Engineer: The surface our minibinder covers is a mostly helical patch of Lsr2 from Streptosporangiaceae, mixing aromatic, small and charged side chains.

The target is: MSHNHDVVGYAEIIDRARDEFEAEFPMSTVRNWEKYRRAWVAKGSPARSGLRPRETPMPEPVATVNGTPAWCWQKVREWLLHSQRVEQPSTDGSPE

The starting binder is: SKEEIKEELKKFYNQLKTLLKEFKDSKGDKKKRKRAKRYLEDLLIPFKFILDSYVEKYGVEGDEEIREYYDLYKYILNILEKDD

Folding the sequences together gives this model.
Amino acid sequence: MSHNHDVVGYAEIIDRARDEFEAEFPMSTVRNWEKYRRAWVAKGSPARSGLRPRETPMPEPVATVNGTPAWCWQKVREWLLHSQRVEQPSTDGSPE
Amino acid sequence: SKEEIKEELKKFYNQLKTLLKEFKDSKGDKKKRKRAKRYLEDLLIPFKFILDSYVEKYGVEGDEEIREYYDLYKYILNILEKDD
Repeated sequence: MSHNHDVVGYAEIIDRARDEFEAEFPMSTVRNWEKYRRAWVAKGSPARSGLRPRETPMPEPVATVNGTPAWCWQKVREWLLHSQRVEQPSTDGSPE
Repeated sequence: SKEEIKEELKKFYNQLKTLLKEFKDSKGDKKKRKRAKRYLEDLLIPFKFILDSYVEKYGVEGDEEIREYYDLYKYILNILEKDD
């Protein structure tokens, strides 16, 4: 599995969440997700067992581009769904 | 450092106050209110985590700012629980 095919920064995360999930996230929100992850790492990356879904930090970045973190979109997408920040679009043929 | 973490907490505190105002101003618009509620909930998690971590490491003796941060946290939770 290669993650290099679809690498995203903050702005792309916002665009992808809007495009796929109709979810609007301000830049400050997305930056705060990364701040939370950094704080989690700073505390020694405590075990994630027992966390409520919304309490899970976003995934580790796969790269840093010009001093800005970059992620595998697929991992961020899965995290958005698992952490209940977005809902899966309907798949039952219903247009919503 | 202690001061850097406290500065970060103040930034979260100010963002929470802005989002709380937006949540209150969204009354009567179900879409906006649901979105603002999600933003508040989303920010409360790192705020509480970092705040608890600060207190665990540095204590709170006589620190009015830390008390105010916990007061805001509790206030927002109460407002969100009462919201339909």

Analyst: Every structure and outcome here is a computed prediction, with no lab measurement behind it. Each round is compared with the best design so far.

Engineer: The binder's Asp42 hydrogen-bonds to target Trp33 and forms a salt bridge with Arg85, while its Phe49 rests against target Tyr36, Ala39, Trp40 and Lys43. Should D42S+F49W be avoided?

Analyst: Yes, predicted binding drops sharply, and no reliable bound arrangement emerges. Serine gives up the charge and tryptophan may crowd the site, but either could be responsible.

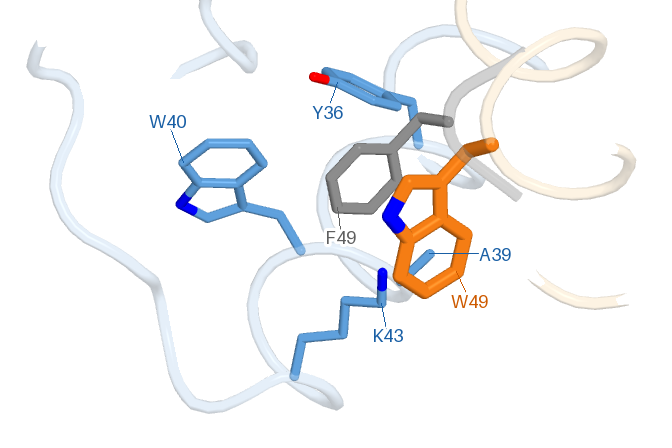
F49W beside target Tyr36, Ala39, Trp40 and Lys43, with the old side chain gray, the new one orange and target residues blue. Dashes in these pictures mark polar contacts in a single prediction; the discussion ignores those that don't recur across predictions.

Engineer: Binder Leu43 lies against target Asn32, and binder Ile50 against Ala39. Is L43F+I50L favourable?

Analyst: No, it is predicted to be strongly unfavourable, and the binder's placement becomes uncertain. Both stay hydrophobic, so shape may matter at one or both positions.

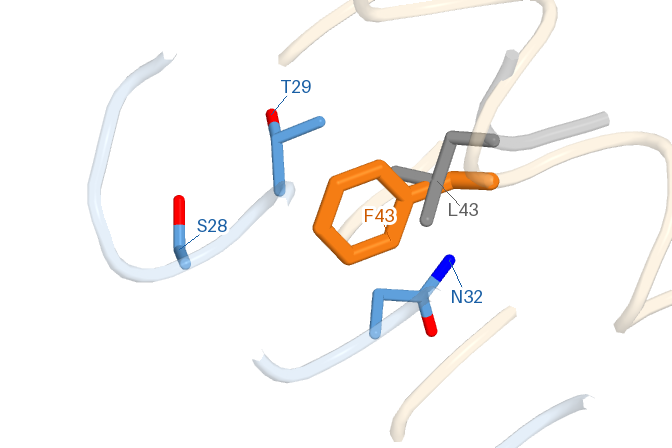
L43F with target Ser28, Thr29 and Asn32.

Engineer: Binder Glu41 has no consistent contact with the target. Would ordering E41Y give me a better binder?

Analyst: No, a worse one is expected. The tyrosine only grazes target Arg54, which doesn't explain the decline.

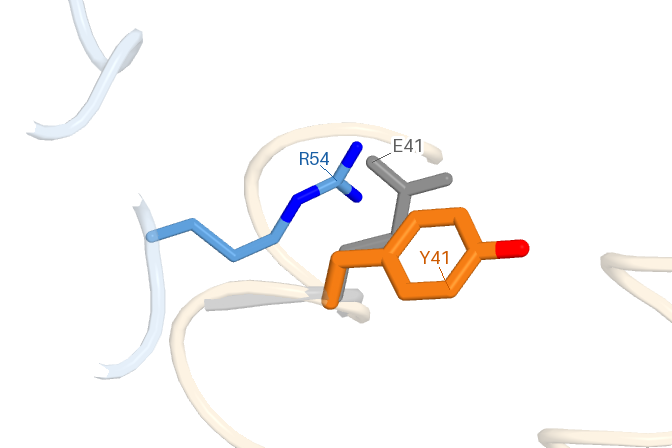
E41Y with target Arg54.

Engineer: Should I avoid F49L, replacing the binder's ring against target Tyr36, Ala39, Trp40 and Lys43?

Analyst: Yes, modelled binding falls steeply, with no dependable placement. Leucine probably cannot fill the space a flat aromatic ring occupies.

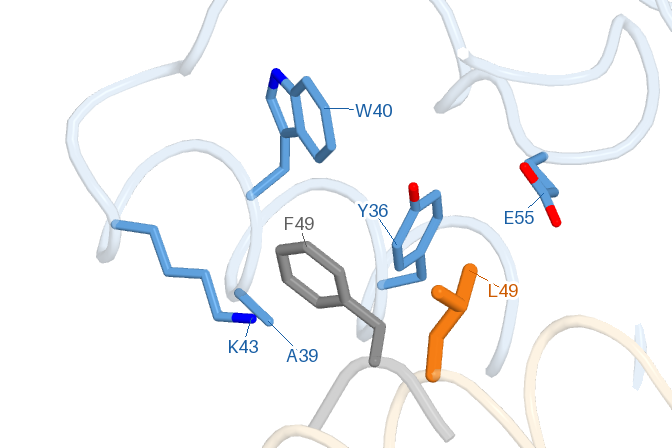
F49L with target Tyr36, Ala39, Trp40, Lys43 and Glu55.

Engineer: Binder Lys11 has no lasting partner on the target. Is K11D a favourable change?

Analyst: Yes, it is predicted to be favourable, and we keep it. Asp11 forms a salt bridge with target Lys35, which loses its bridge to binder Glu8. Swapping a positive charge for a negative one near that lysine probably helps.

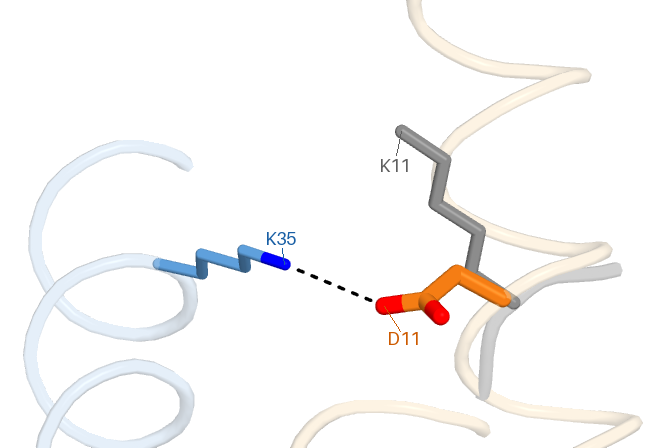
K11D with target Lys35.

Engineer: Binder Gln15 hydrogen-bonds to target Asn32. Would Q15L get me a better binder?

Analyst: No, a much worse one in the prediction. Leucine merely brushes target Ser28 and Asn32, and the binder's Asp11 salt bridge disappears too. The amide's hydrogen bond likely helps position this first helix.

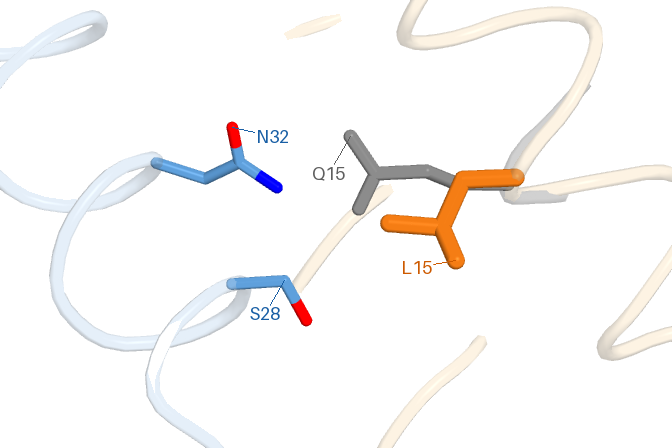
Q15L with target Ser28 and Asn32.

Engineer: Binder Leu43 sits against that same Asn32. Is L43H one to avoid?

Analyst: Yes, computed binding drops heavily. Histidine hydrogen-bonds to Asn32, but binder Tyr39 loses its bond to the backbone of target Glu24. Given the earlier phenylalanine, a ring may fit poorly here.

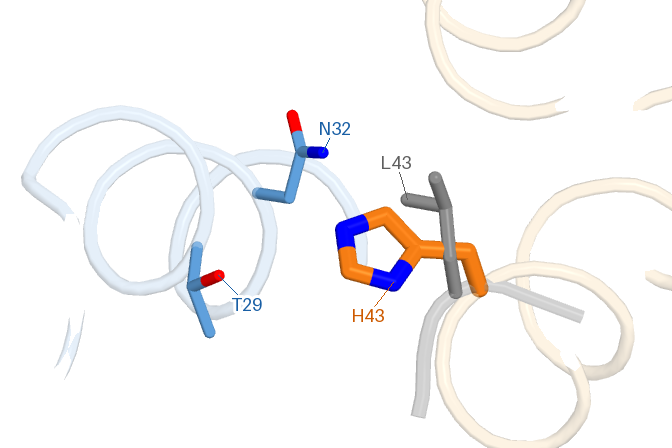
L43H with target Thr29 and Asn32.

Engineer: Binder Arg35 makes no stable target contact. Does R35Y favour binding?

Analyst: It is predicted to be about neutral, so Arg35 stays. Tyrosine finds no regular partner either, suggesting this position contributes little.

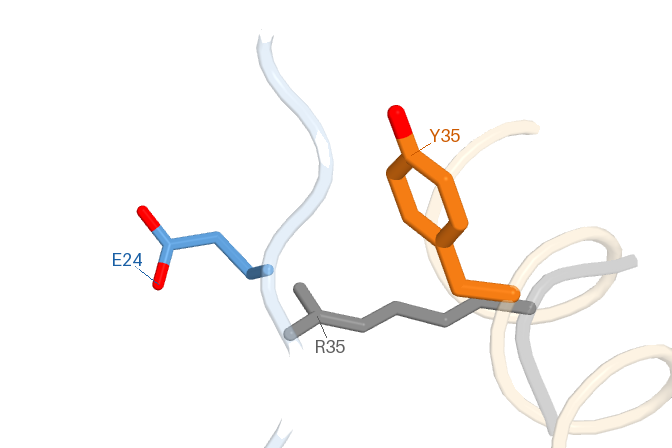
R35Y with target Glu24.

Engineer: Binder Ser53 just reaches target Lys43. Would ordering S53L improve on what I have?

Analyst: Yes, a better binder is expected, and it carries forward with K11D. Leucine nestles against target Ala39, Ala42 and Lys43, probably covering nonpolar surface that serine left open. The gain comes despite binder Tyr39 losing contact with target Glu24 and Pro26.

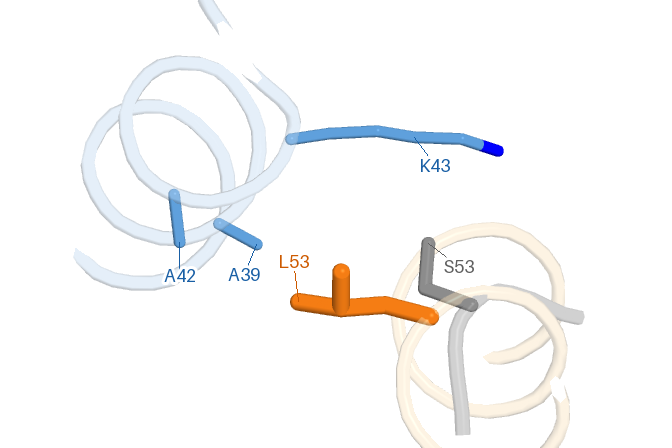
S53L with target Ala39, Ala42 and Lys43.

Engineer: Binder Phe49 lies on target Tyr36, Ala39, Trp40 and Lys43. Should F49I be avoided?

Analyst: Yes, predicted binding falls a long way, and the complex is poorly defined. Like leucine, isoleucine lacks the broad face this site seems to need.

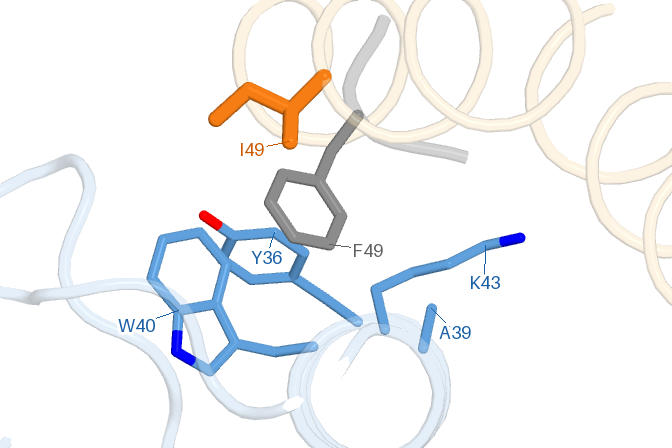
F49I with target Tyr36, Ala39, Trp40 and Lys43.

Engineer: Binder Ile50 leans on target Ala39. Is I50N favourable?

Analyst: No, it is modelled as very unfavourable. Asparagine only skims target Lys35, Tyr36 and Ala39. A polar amide is probably a poor partner for alanine's methyl group.

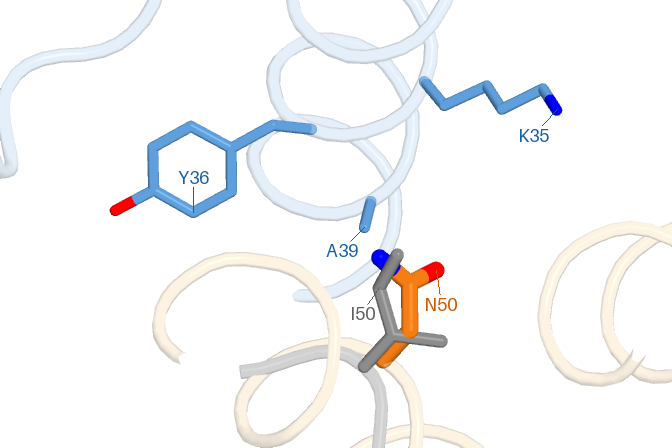
I50N with target Lys35, Tyr36 and Ala39.

Engineer: Binder Glu56 now lightly touches target Lys43, and Phe49 occupies its usual site by target Tyr36 and Trp40. Would F49L+E56Y give a better binder?

Analyst: No, a far worse one is predicted, without a trustworthy bound position. F49L did similar damage alone, so this says little about Tyr56.

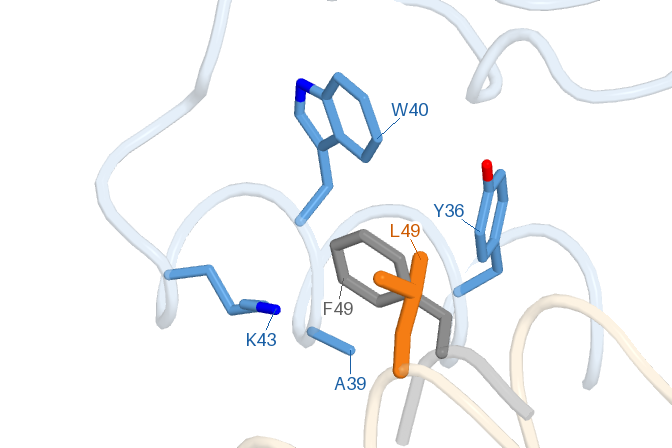
F49L with target Tyr36, Ala39, Trp40 and Lys43.

Engineer: Binder Gln15 bonds to target Asn32, and binder Pro46 sits on Tyr36. Should I steer clear of Q15D+P46R?

Analyst: Yes, expected binding plunges, and no clear docking remains. Aspartate may be too short to reach Asn32, and arginine brings bulk and positive charge near target Arg54 and Arg85. Their effects can't be separated.

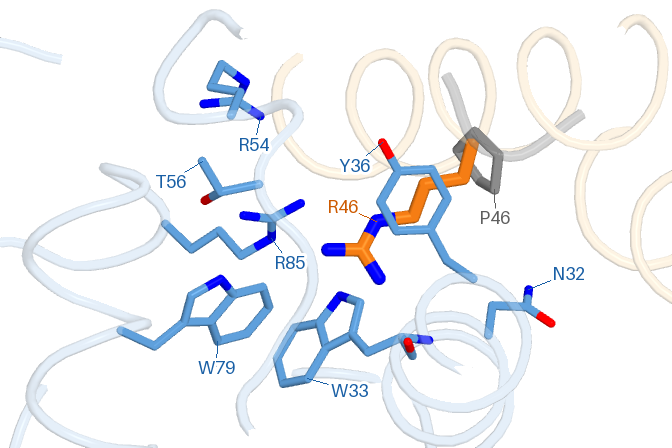
P46R with target Asn32, Trp33, Tyr36, Arg54 and Arg85.

Engineer: Binder Glu8 rests against target Lys35, while binder Glu41 still lacks a consistent contact. Is E8W+E41Y favourable?

Analyst: Yes, the prediction is favourable, and both mutations join the best design so far. Trp8 lies against target Lys35 and Arg38, whose long side chains suit an aromatic face, and binder Glu4 gains a salt bridge with that arginine. Tyr41 has no persistent contact and hurt earlier, so Trp8 is the likelier contributor, though it never appears alone.

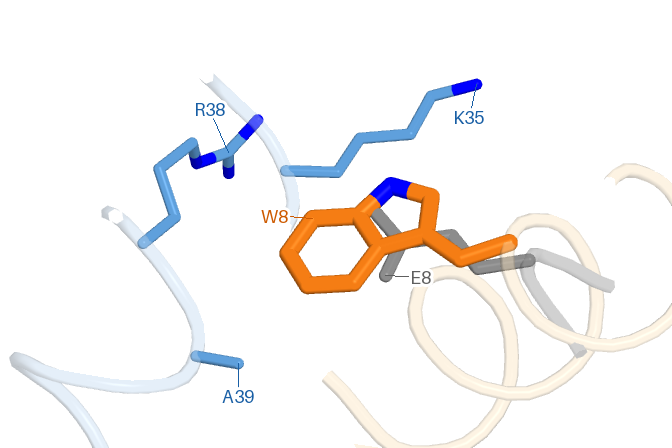
E8W with target Lys35, Arg38 and Ala39.

Engineer: On this new background, binder Phe49 still meets target Tyr36, Ala39, Trp40 and Lys43. Would ordering F49I give me something better?

Analyst: No, something much worse is predicted, again with no settled placement. The gains elsewhere apparently cannot replace that ring.

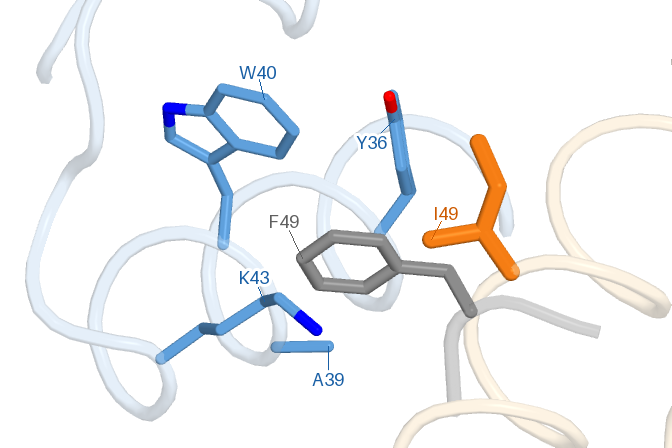
F49I with target Tyr36, Ala39, Trp40 and Lys43.

Engineer: The binder's own Arg38 presses against target Arg54 despite their like charges, and binder Ile45 lies against Glu55. Should R38I+I45Q be avoided?

Analyst: Yes, computed binding drops. Ile38 hardly reaches Arg54, while Gln45 hydrogen-bonds to target Tyr36 and lies against it and Glu55. Lost packing may outweigh the relief of repulsion, but neither mutation can be singled out.

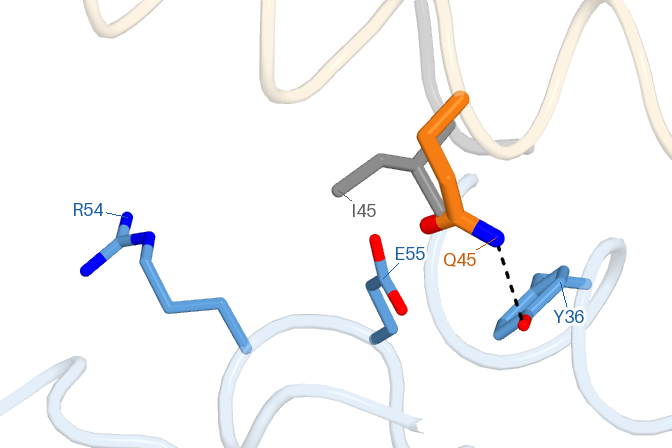
I45Q with target Tyr36, Arg54 and Glu55.

Engineer: Which design is best overall?

Analyst: The one carrying E8W+K11D+E41Y+S53L, predicted to bind far better than the start, with a confidently modelled interface.

Its sequence is: SKEEIKEWLKDFYNQLKTLLKEFKDSKGDKKKRKRAKRYLYDLLIPFKFILDLYVEKYGVEGDEEIREYYDLYKYILNILEKDD

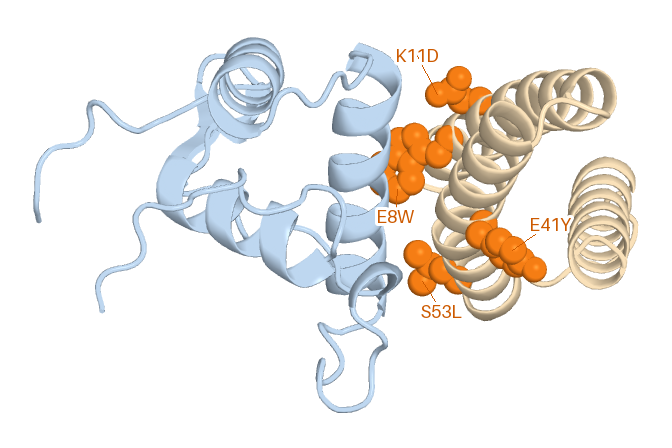
The whole final complex, with the target pale blue, the binder pale orange and side chains that differ from the start as orange spheres.

Engineer: So what does this target want from a binder?

Analyst: The predictions favour a hydrophobic core on the binder's second helix: phenylalanine at 49 against target Tyr36, Ala39, Trp40 and Lys43, with Ile50 and Leu53 covering the neighbouring alanines. Binder Pro46 and Ile45 extend the contact to target Tyr36 and Glu55, though neither is changed alone.

On the first helix, they favour Gln15 bonding to target Asn32, Asp11 pairing with Lys35, and probably Trp8 across Lys35 and Arg38, with binder Phe12 packed alongside. Acidic groups suit the basic rim: binder Glu4, Asp42 and Glu56 end up paired with target Arg38, Arg54 and Lys43, respectively.

They argue against aliphatic replacements for binder Phe49, asparagine at 50, leucine at 15, and trading Leu43 for histidine, even though that adds a hydrogen bond.